Q: What surface of the target does the binder cover?

A: The binder, a nanobody, covers several strands and neighbouring loops of UPF0235 protein HKL88_03175, from a Bacteroidia bacterium. All structures and binding effects here are computed, not measured.

Q: These are the starting sequences, numbered sequentially rather than by an antibody scheme.

Target: MLVIFVKVKPGASHNELHVESPNMLSVKIKAKPVDGQANRYLVDYLAEKLNISRSKITIQKGASSRMKRIALGMVQSEWDEILKKISA

Binder: QVQLQESGGGLVQAGGSLRLSCKASGIIFSSYTMTWYRQAPGKERELVALIDSKGDTDTVDSVKGRFTISRDNVQNTVYLEMNNLKPEDTAVYYCNAFTDYSPPEYWGQGTQVTVSS

Here is the predicted structure of the unmutated complex.
Amino acid sequence: MLVIFVKVKPGASHNELHVESPNMLSVKIKAKPVDGQANRYLVDYLAEKLNISRSKITIQKGASSRMKRIALGMVQSEWDEILKKISA
Amino acid sequence: QVQLQESGGGLVQAGGSLRLSCKASGIIFSSYTMTWYRQAPGKERELVALIDSKGDTDTVDSVKGRFTISRDNVQNTVYLEMNNLKPEDTAVYYCNAFTDYSPPEYWGQGTQVTVSS
């Protein structure tokens, strides 16, 4: 289980993802912050953008916070390859 | 006017310890998540540790077991205790404050930590 941190800005005009460091992403999502589905929207966006199954993405802490601790069901080498692809 | 003021940085030998402080004014401190970031020369700013309004903490794996974040809601201050410092910990350390209920984030000006080998 690999852990990353995701800083989320909900209610944005478009979805956007930036790699801030190997263990931190900054993400804008269109879902509104008071929508009960904002976390599902985030997980769906991450799954699509990172090209991984939703089942590999778990919000461990910060479900109601802009800073989320997220567990990825993968090893470091798999994550390193994903980072290369989304940074290119 | 919101102000975050870091202090406690300096030059220290590898294996040494430092305690950083960040005093906040102009916010309802107990409602904010306080975060430490660092930026080494030529590198991206990175998360180091955070402590939320409930007192729950989190730290990145590279400093886990060496750095401890804590807060004092009476003194409106967040601390970063740094032990067993390594040259790779050399950076400007920034205090950050945000809440889930307000868009603005606030940043301090940073304090330099230099770890010599």
């Amino acid at each position: 289980m690999l852990v990353i941190f995701v800083k989320v800005k909900p209610g944005a005009s478009h979805n956007e993802l930036h790699v801030e460091s190997p263990n931190m992403l900054s993400v804008k999502i269109k879902a509104k912050p008071v929508d009960g589905q904002a976390n599902r929207y985030l997980v769906d966006y991450l799954a699509e953008k990172l090209n991984i199954s939703r089942s590999k993405i778990t919000i461990q802490k910060g479900a109601s916070s802009r800073m989320k601790r997220i567990a990825l069901g993968m090893v470091q080498s798999e994550w390193d390859e994903i980072l290369k692809k989304i940074s290119a | 006017q919101v102000q975050l003021q870091e202090s406690g940085g300096g030059l220290v030998q590898a294996g040494g310890s430092l305690r950083l402080s960040c005093k906040a004014s102009g916010i309802i401190f107990s409602s904010y998540t306080m975060t430490w970031y660092r930026q080494a020369p030529g590198k991206e700013r990175e998360l180091v540790a955070l402590i939320d309004s409930k007192g729950d903490t989190d730290t990145v794996d590279s400093v886990k077991g060496r750095f401890t974040i804590s807060r004092d809601n009476v003194q409106n201050t967040v601390y970063l205790e740094m032990n067993n410092l390594k040259p790779e910990d050399t950076a400007v350390y920034y205090c950050n404050a945000f809440t889930d209920y307000s868009p603005p984030e606030y940043w301090g000006q940073g304090t330099q930590v230099t770890v010599s080998s």

Each candidate mutates the parent, the best binder so far. After Tyr32His/Thr57Pro, is it predicted to attach better?

A: Yes, it is predicted to attach better, and this becomes the parent. Position 32, in CDR1, makes no steady contact either way. In CDR2, Pro57 keeps threonine's backbone hydrogen bond to target Lys61, perhaps stiffening the loop. Binder Asp56 gains a salt bridge to that lysine and Asp100 a hydrogen bond to target Ser65, while Leu50 leaves target Met67. Neither mutation can be credited alone.

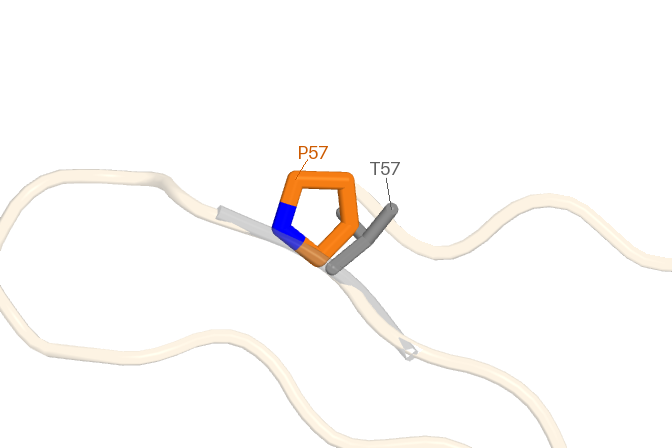
Thr57Pro, with no target residue near enough to draw; close-ups show old side chains gray, new ones orange and target residues blue. Each close-up shows one of several predicted models, with close polar atoms joined by dashes; the text counts only contacts that most of the models share.

Q: Can I order Asp58Tyr/Thr99Glu without losing predicted binding?

A: No, predicted binding drops sharply, and no reliable pose emerges. In the parent, Asp58 rests against target Phe5 and pairs with target Arg69, while Thr99 in CDR3 makes a backbone hydrogen bond to target Arg66. Tyrosine cannot supply the salt bridge, a plausible cause.

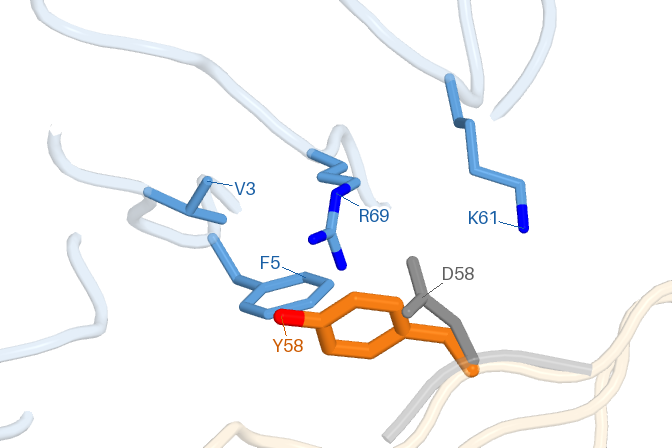
Asp58Tyr overlaid on the parent's pose, with target Val3, Phe5, Lys61 and Arg69.

Q: Does Asp58Lys/Thr59Ser/Tyr101Lys strengthen modelled binding?

A: No, modelled binding is far weaker, without a dependable pose. Thr59 only grazes the target and Tyr101 has no steady contact, so suspicion falls on Lys58, which would face target Arg69 with a like charge.

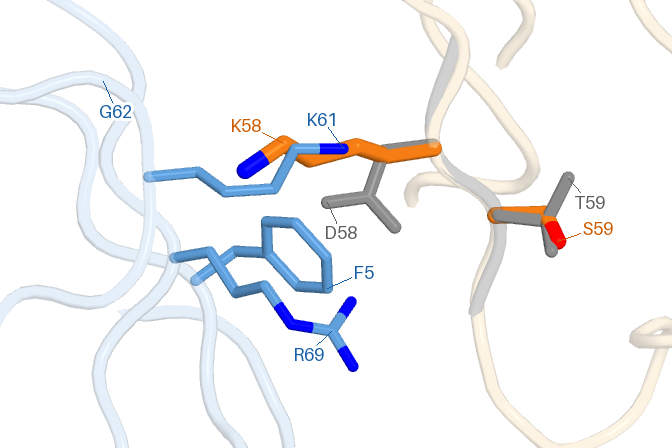
Asp58Lys/Thr59Ser overlaid on the parent's pose, with target Phe5, Lys61, Gly62 and Arg69.

Q: Would Asp58Gln/Asp100Ser/Ser102Arg be expected to raise or lower binding?

A: It is predicted to lower it greatly, and the complex is left unresolved. Two acids go: Asp58, and Asp100, which hydrogen-bonds to target Ser65 and the backbone of target Arg66. Ser102, also bonded to that arginine through backbone, becomes positive and may repel it.

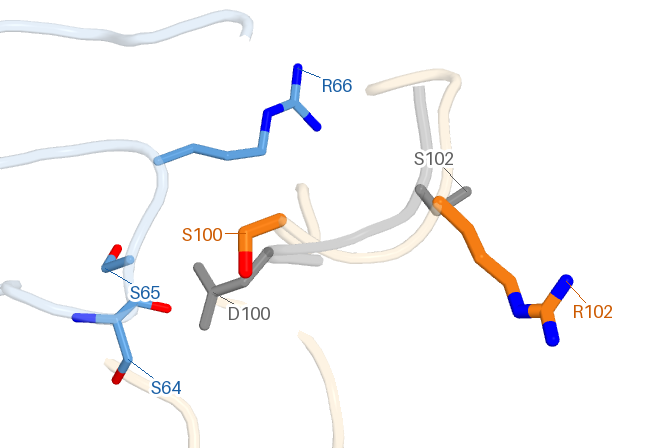
Asp100Ser/Ser102Arg overlaid on the parent's pose, with target Ser64, Ser65 and Arg66.

Q: Tell me whether Asp56Val/Asp58Tyr/Phe98Leu leaves computed binding better or worse.

A: Far worse, by prediction, and the binder sits differently. Both CDR2 salt bridges disappear: Val56 has no steady partner, and Tyr58 meets target Ser64 and Met67 instead. Position 98 moves from target Arg66 to target Val3 and Phe5. The acids may help set the orientation.

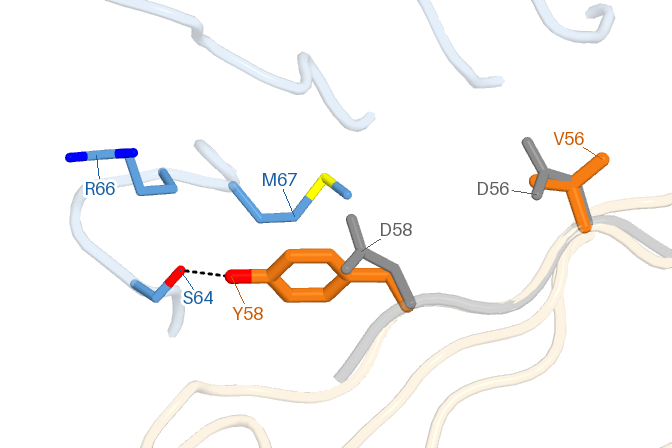
Asp56Val/Asp58Tyr, with the old binder overlaid on the new pose, beside target Ser64, Arg66 and Met67.

Q: How would Pro57Thr/Asp58Met change engagement?

A: It is expected to weaken it greatly, leaving no credible pose. Threonine at 57 already bonded to target Lys61 in the starting design, which implicates Met58. It could lie against target Phe5 but offers target Arg69 no countercharge.

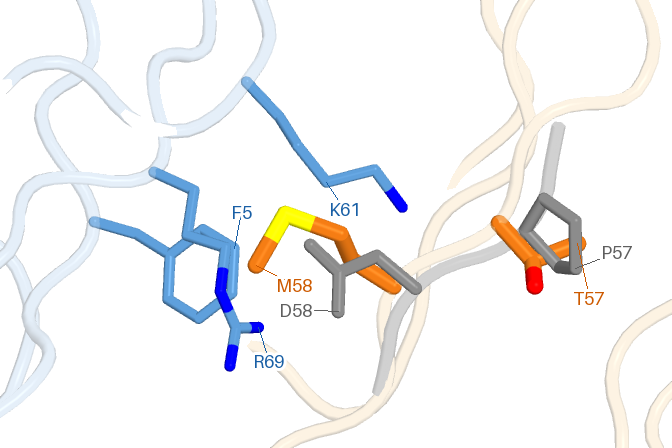
Pro57Thr/Asp58Met overlaid on the parent's pose, with target Phe5, Lys61 and Arg69.

Q: After Thr99Pro/Glu105Asp, is the binder expected to attach better?

A: No, it is predicted to attach less well, in a shifted pose. Asp105 keeps glutamate's salt bridge to target Lys7 but nears the like-charged target Glu20. Pro99 loses the backbone bond to target Arg66, and binder Asp100 lets go of target Ser65. Proline, rigid and lacking an amide hydrogen, may distort CDR3 here.

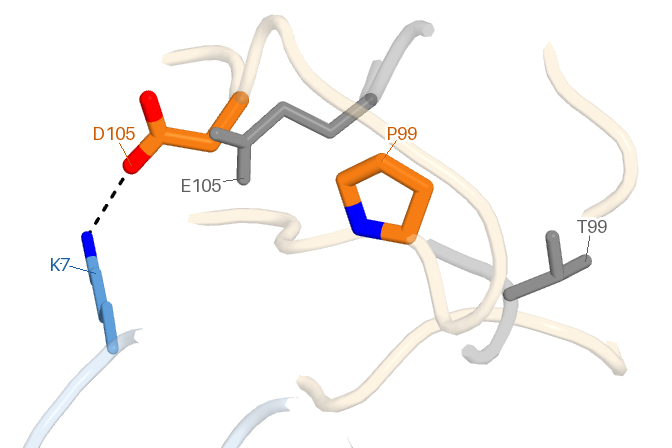
Thr99Pro/Glu105Asp, with target Lys7.

Q: Can I order Leu50Arg/Tyr101His without losing predicted binding?

A: No, computed binding falls steeply and the placement is uncertain. Tyr101 has no steady contact to lose, but Leu50 in CDR2 lies against target Phe5. Arginine would put a long, positive side chain on a hydrophobic spot flanked by basic residues.

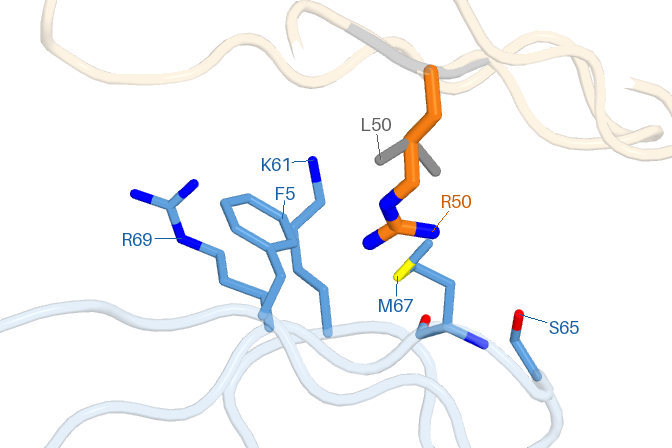
Leu50Arg overlaid on the parent's pose, with target Phe5, Lys61, Ser65, Met67 and Arg69.

Q: Does Pro57Val/Phe98Leu strengthen computed binding?

A: No, predicted binding is much weaker, with no convincing pose. Pro57 bonds to target Lys61 through backbone, which valine could also do. Phe98 lies against target Arg66, and leucine lacks the aromatic face that suits arginine. That may matter more, though neither change is isolated.

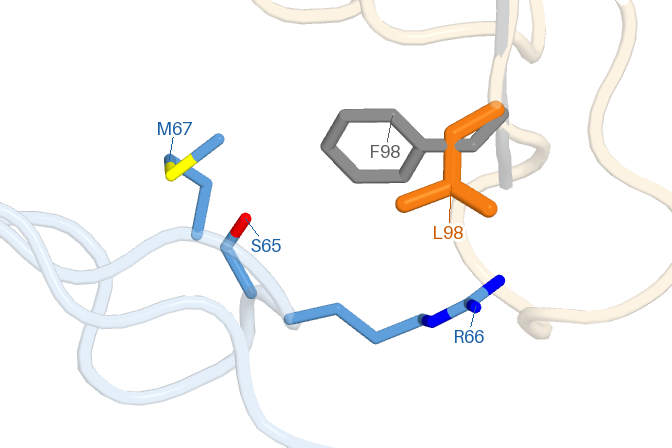
Phe98Leu overlaid on the parent's pose, with target Ser65, Arg66 and Met67.

Q: Is Thr99Ser/Pro103Val predicted to raise or lower binding?

A: Neither; predicted binding is about unchanged, so the parent stays. Ser99 preserves the backbone bond to target Arg66, and Val103 brushes that residue as lightly as proline does. Neither original side chain seems essential.

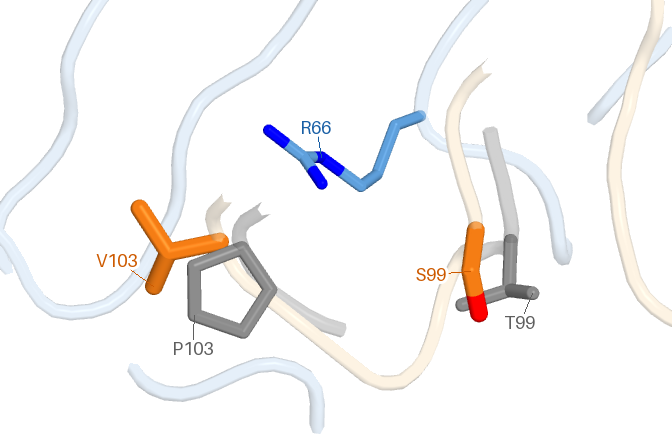
Thr99Ser/Pro103Val, with target Arg66.

Q: Tell me whether Leu50Ser/Pro57Ser/Asp58Arg leaves modelled binding better or worse.

A: Much worse in the prediction, which settles on no pose. Serine removes Leu50's hydrophobic cover for target Phe5, position 57 loses its rigidity, and Arg58 would confront target Arg69 where an acid paired with it.

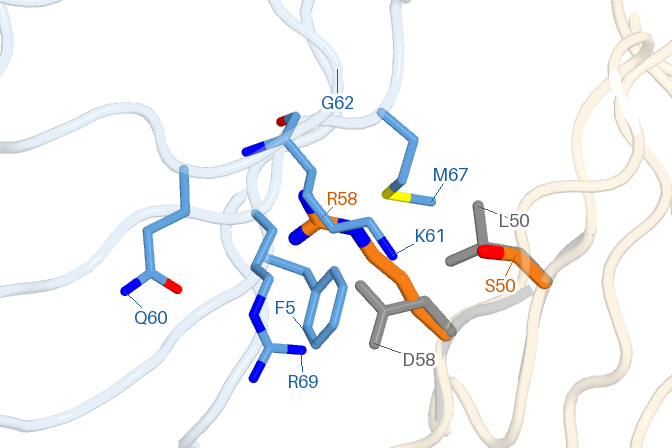
Leu50Ser/Asp58Arg overlaid on the parent's pose, with target Phe5, Gln60, Lys61, Gly62, Met67 and Arg69.

Q: How would Pro103Gly/Glu105Asp change engagement?

A: It is predicted to strengthen it, giving a new parent. Asp105 now bridges to target Arg66 as well as Lys7, while position 103 still only skims the target. Binder Leu50 regains target Met67 and Phe98 reaches target Lys7, though Ser102 loses its backbone bond. Asp105 fared worse alongside Pro99, so its value may depend on the loop, which glycine could loosen.

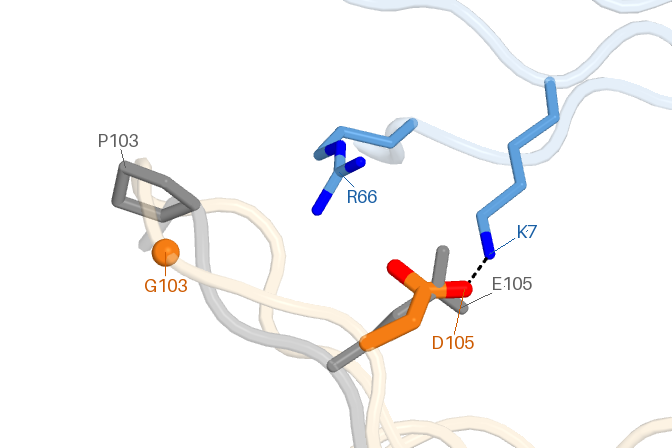
Pro103Gly/Glu105Asp, with target Lys7 and Arg66.

Q: After Thr33Ile/Thr99Asp/Pro104Gly, is the binder predicted to attach better?

A: Yes, it is modelled to attach better, and these mutations carry forward. Ile33 in CDR1 makes hydrophobic contact with target Met67, where threonine had no steady partner. Asp99 gives up the backbone bond to target Arg66 but adds negative charge nearby, and position 104 stays out of contact. Binder Tyr37, Asp58 and Asn96 gain polar links to target Glu20, Lys61 and Lys7 respectively, while Pro57 loses its bond. The credit cannot be divided.

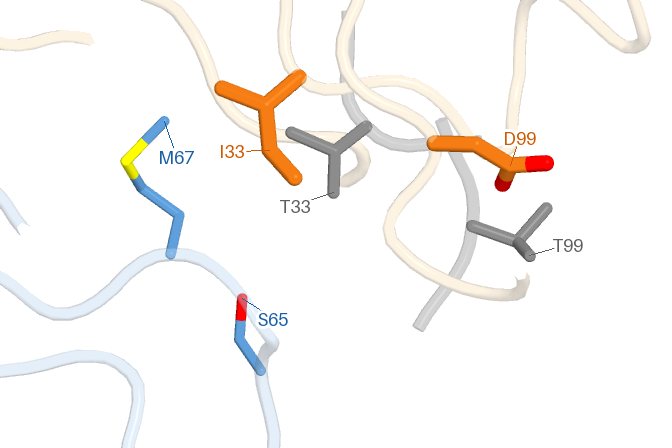
Thr33Ile/Thr99Asp, with target Ser65 and Met67.

Q: Can I order Asp56Asn/Ser102His/Asp105Ala without losing predicted binding?

A: No, expect a large drop and a different pose. Asn56 loses target Lys61, and His102 loses serine's faint contacts. Ala105 forfeits the parent's salt bridges to target Lys7 and Lys9, probably the greatest cost.

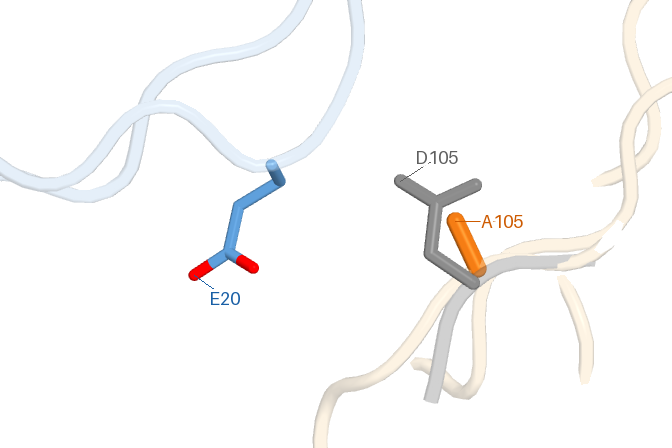
Asp105Ala, with the old binder overlaid on the new pose, beside target Glu20.

Q: Does Phe98His/Tyr101Leu/Gly103Asn strengthen modelled binding?

A: No, computed binding is far weaker. Phe98 spans target Lys7, Lys9 and Arg66, but the smaller histidine keeps only Lys7. Leu101 loses the parent's backbone bond to target Arg66. Asn103 settles against target Lys9 while binder Asp105 stops packing there, and the hydrogen bonds from binder Tyr37 and Asn96 vanish. New contacts elsewhere apparently cannot compensate.

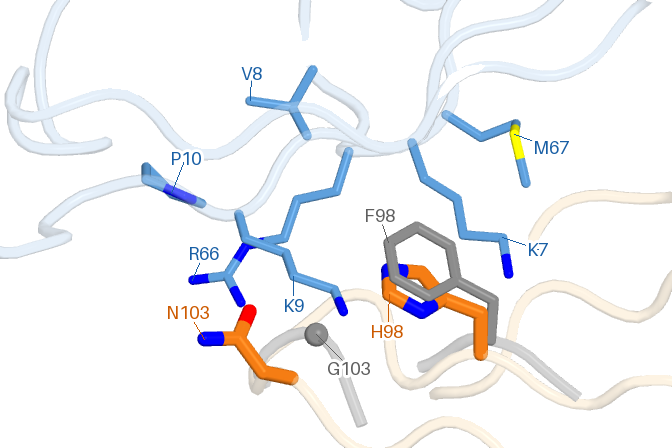
Phe98His/Gly103Asn, with target Lys7, Val8, Lys9, Pro10, Arg66 and Met67.

Q: Would Ile33Thr/Asp99Thr/Gly103Pro be expected to raise or lower binding?

A: Lower it steeply, the prediction says, with no trustworthy pose. Ile33's hold on target Met67 is given up, but Asp99 and Gly103 have only glancing contacts. All three replacements are starting residues, so the contacts do not explain a loss this large.

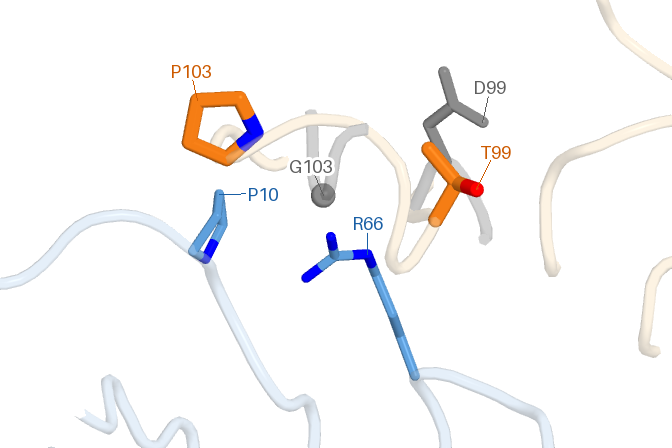
Asp99Thr/Gly103Pro overlaid on the parent's pose, with target Pro10 and Arg66.

Q: Tell me whether Asp56Asn/Asp100Asn/Gly103Ala leaves predicted binding better or worse.

A: Far worse, as modelled, with the binder relocated. Asn100 abandons target Ser65 and Arg66 for target Leu2 and Val3, Asn56 leaves target Lys61, and Ala103 has no steady contact. The amides resemble the acids in shape, suggesting that charge matters, though the added methyl at 103 could contribute.

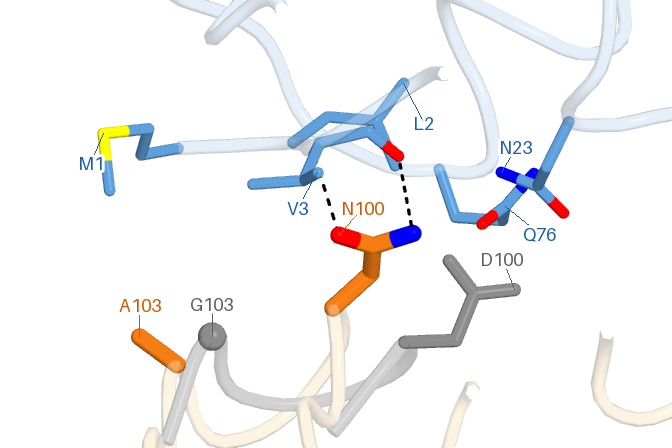
Asp100Asn/Gly103Ala, with the old binder overlaid on the new pose, beside target Met1, Leu2, Val3, Asn23 and Gln76.

Q: Which design comes out best?

A: The one carrying Tyr32His/Thr33Ile/Thr57Pro/Thr99Asp/Pro103Gly/Pro104Gly/Glu105Asp. It is predicted to bind far better than the starting design, with a confidently modelled interface.

Final binder: QVQLQESGGGLVQAGGSLRLSCKASGIIFSSHIMTWYRQAPGKERELVALIDSKGDPDTVDSVKGRFTISRDNVQNTVYLEMNNLKPEDTAVYYCNAFDDYSGGDYWGQGTQVTVSS

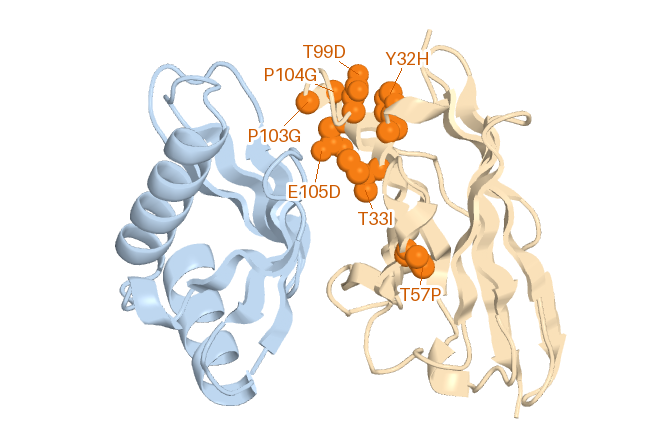
The final complex, with the target pale blue, the binder pale orange and side chains that differ from the start as orange spheres.

Q: What does this target want from a binder?

A: The predictions favor acids facing its basic residues: binder Asp58 between target Lys61 and Arg69, Asp56 beside target Lys61, Asp100 at target Ser65 and Arg66, and Asp105 at target Lys7 and Lys9. They favor hydrophobic cover for target Phe5 and Met67 from binder Ile33, Leu47 and Leu50, and an aromatic ring at 98 against the long basic side chains. Binder Tyr37 and Asn96 add hydrogen bonds, and glycines at 103 and 104 may help CDR3 fit.

They disfavor neutralizing or reversing those acids, especially Asp58, whose every replacement accompanies a large predicted loss. Polar residues at 50, smaller ones at 98 and proline at 99 also look best avoided. Since mutations always come in groups, each single-position preference remains an inference.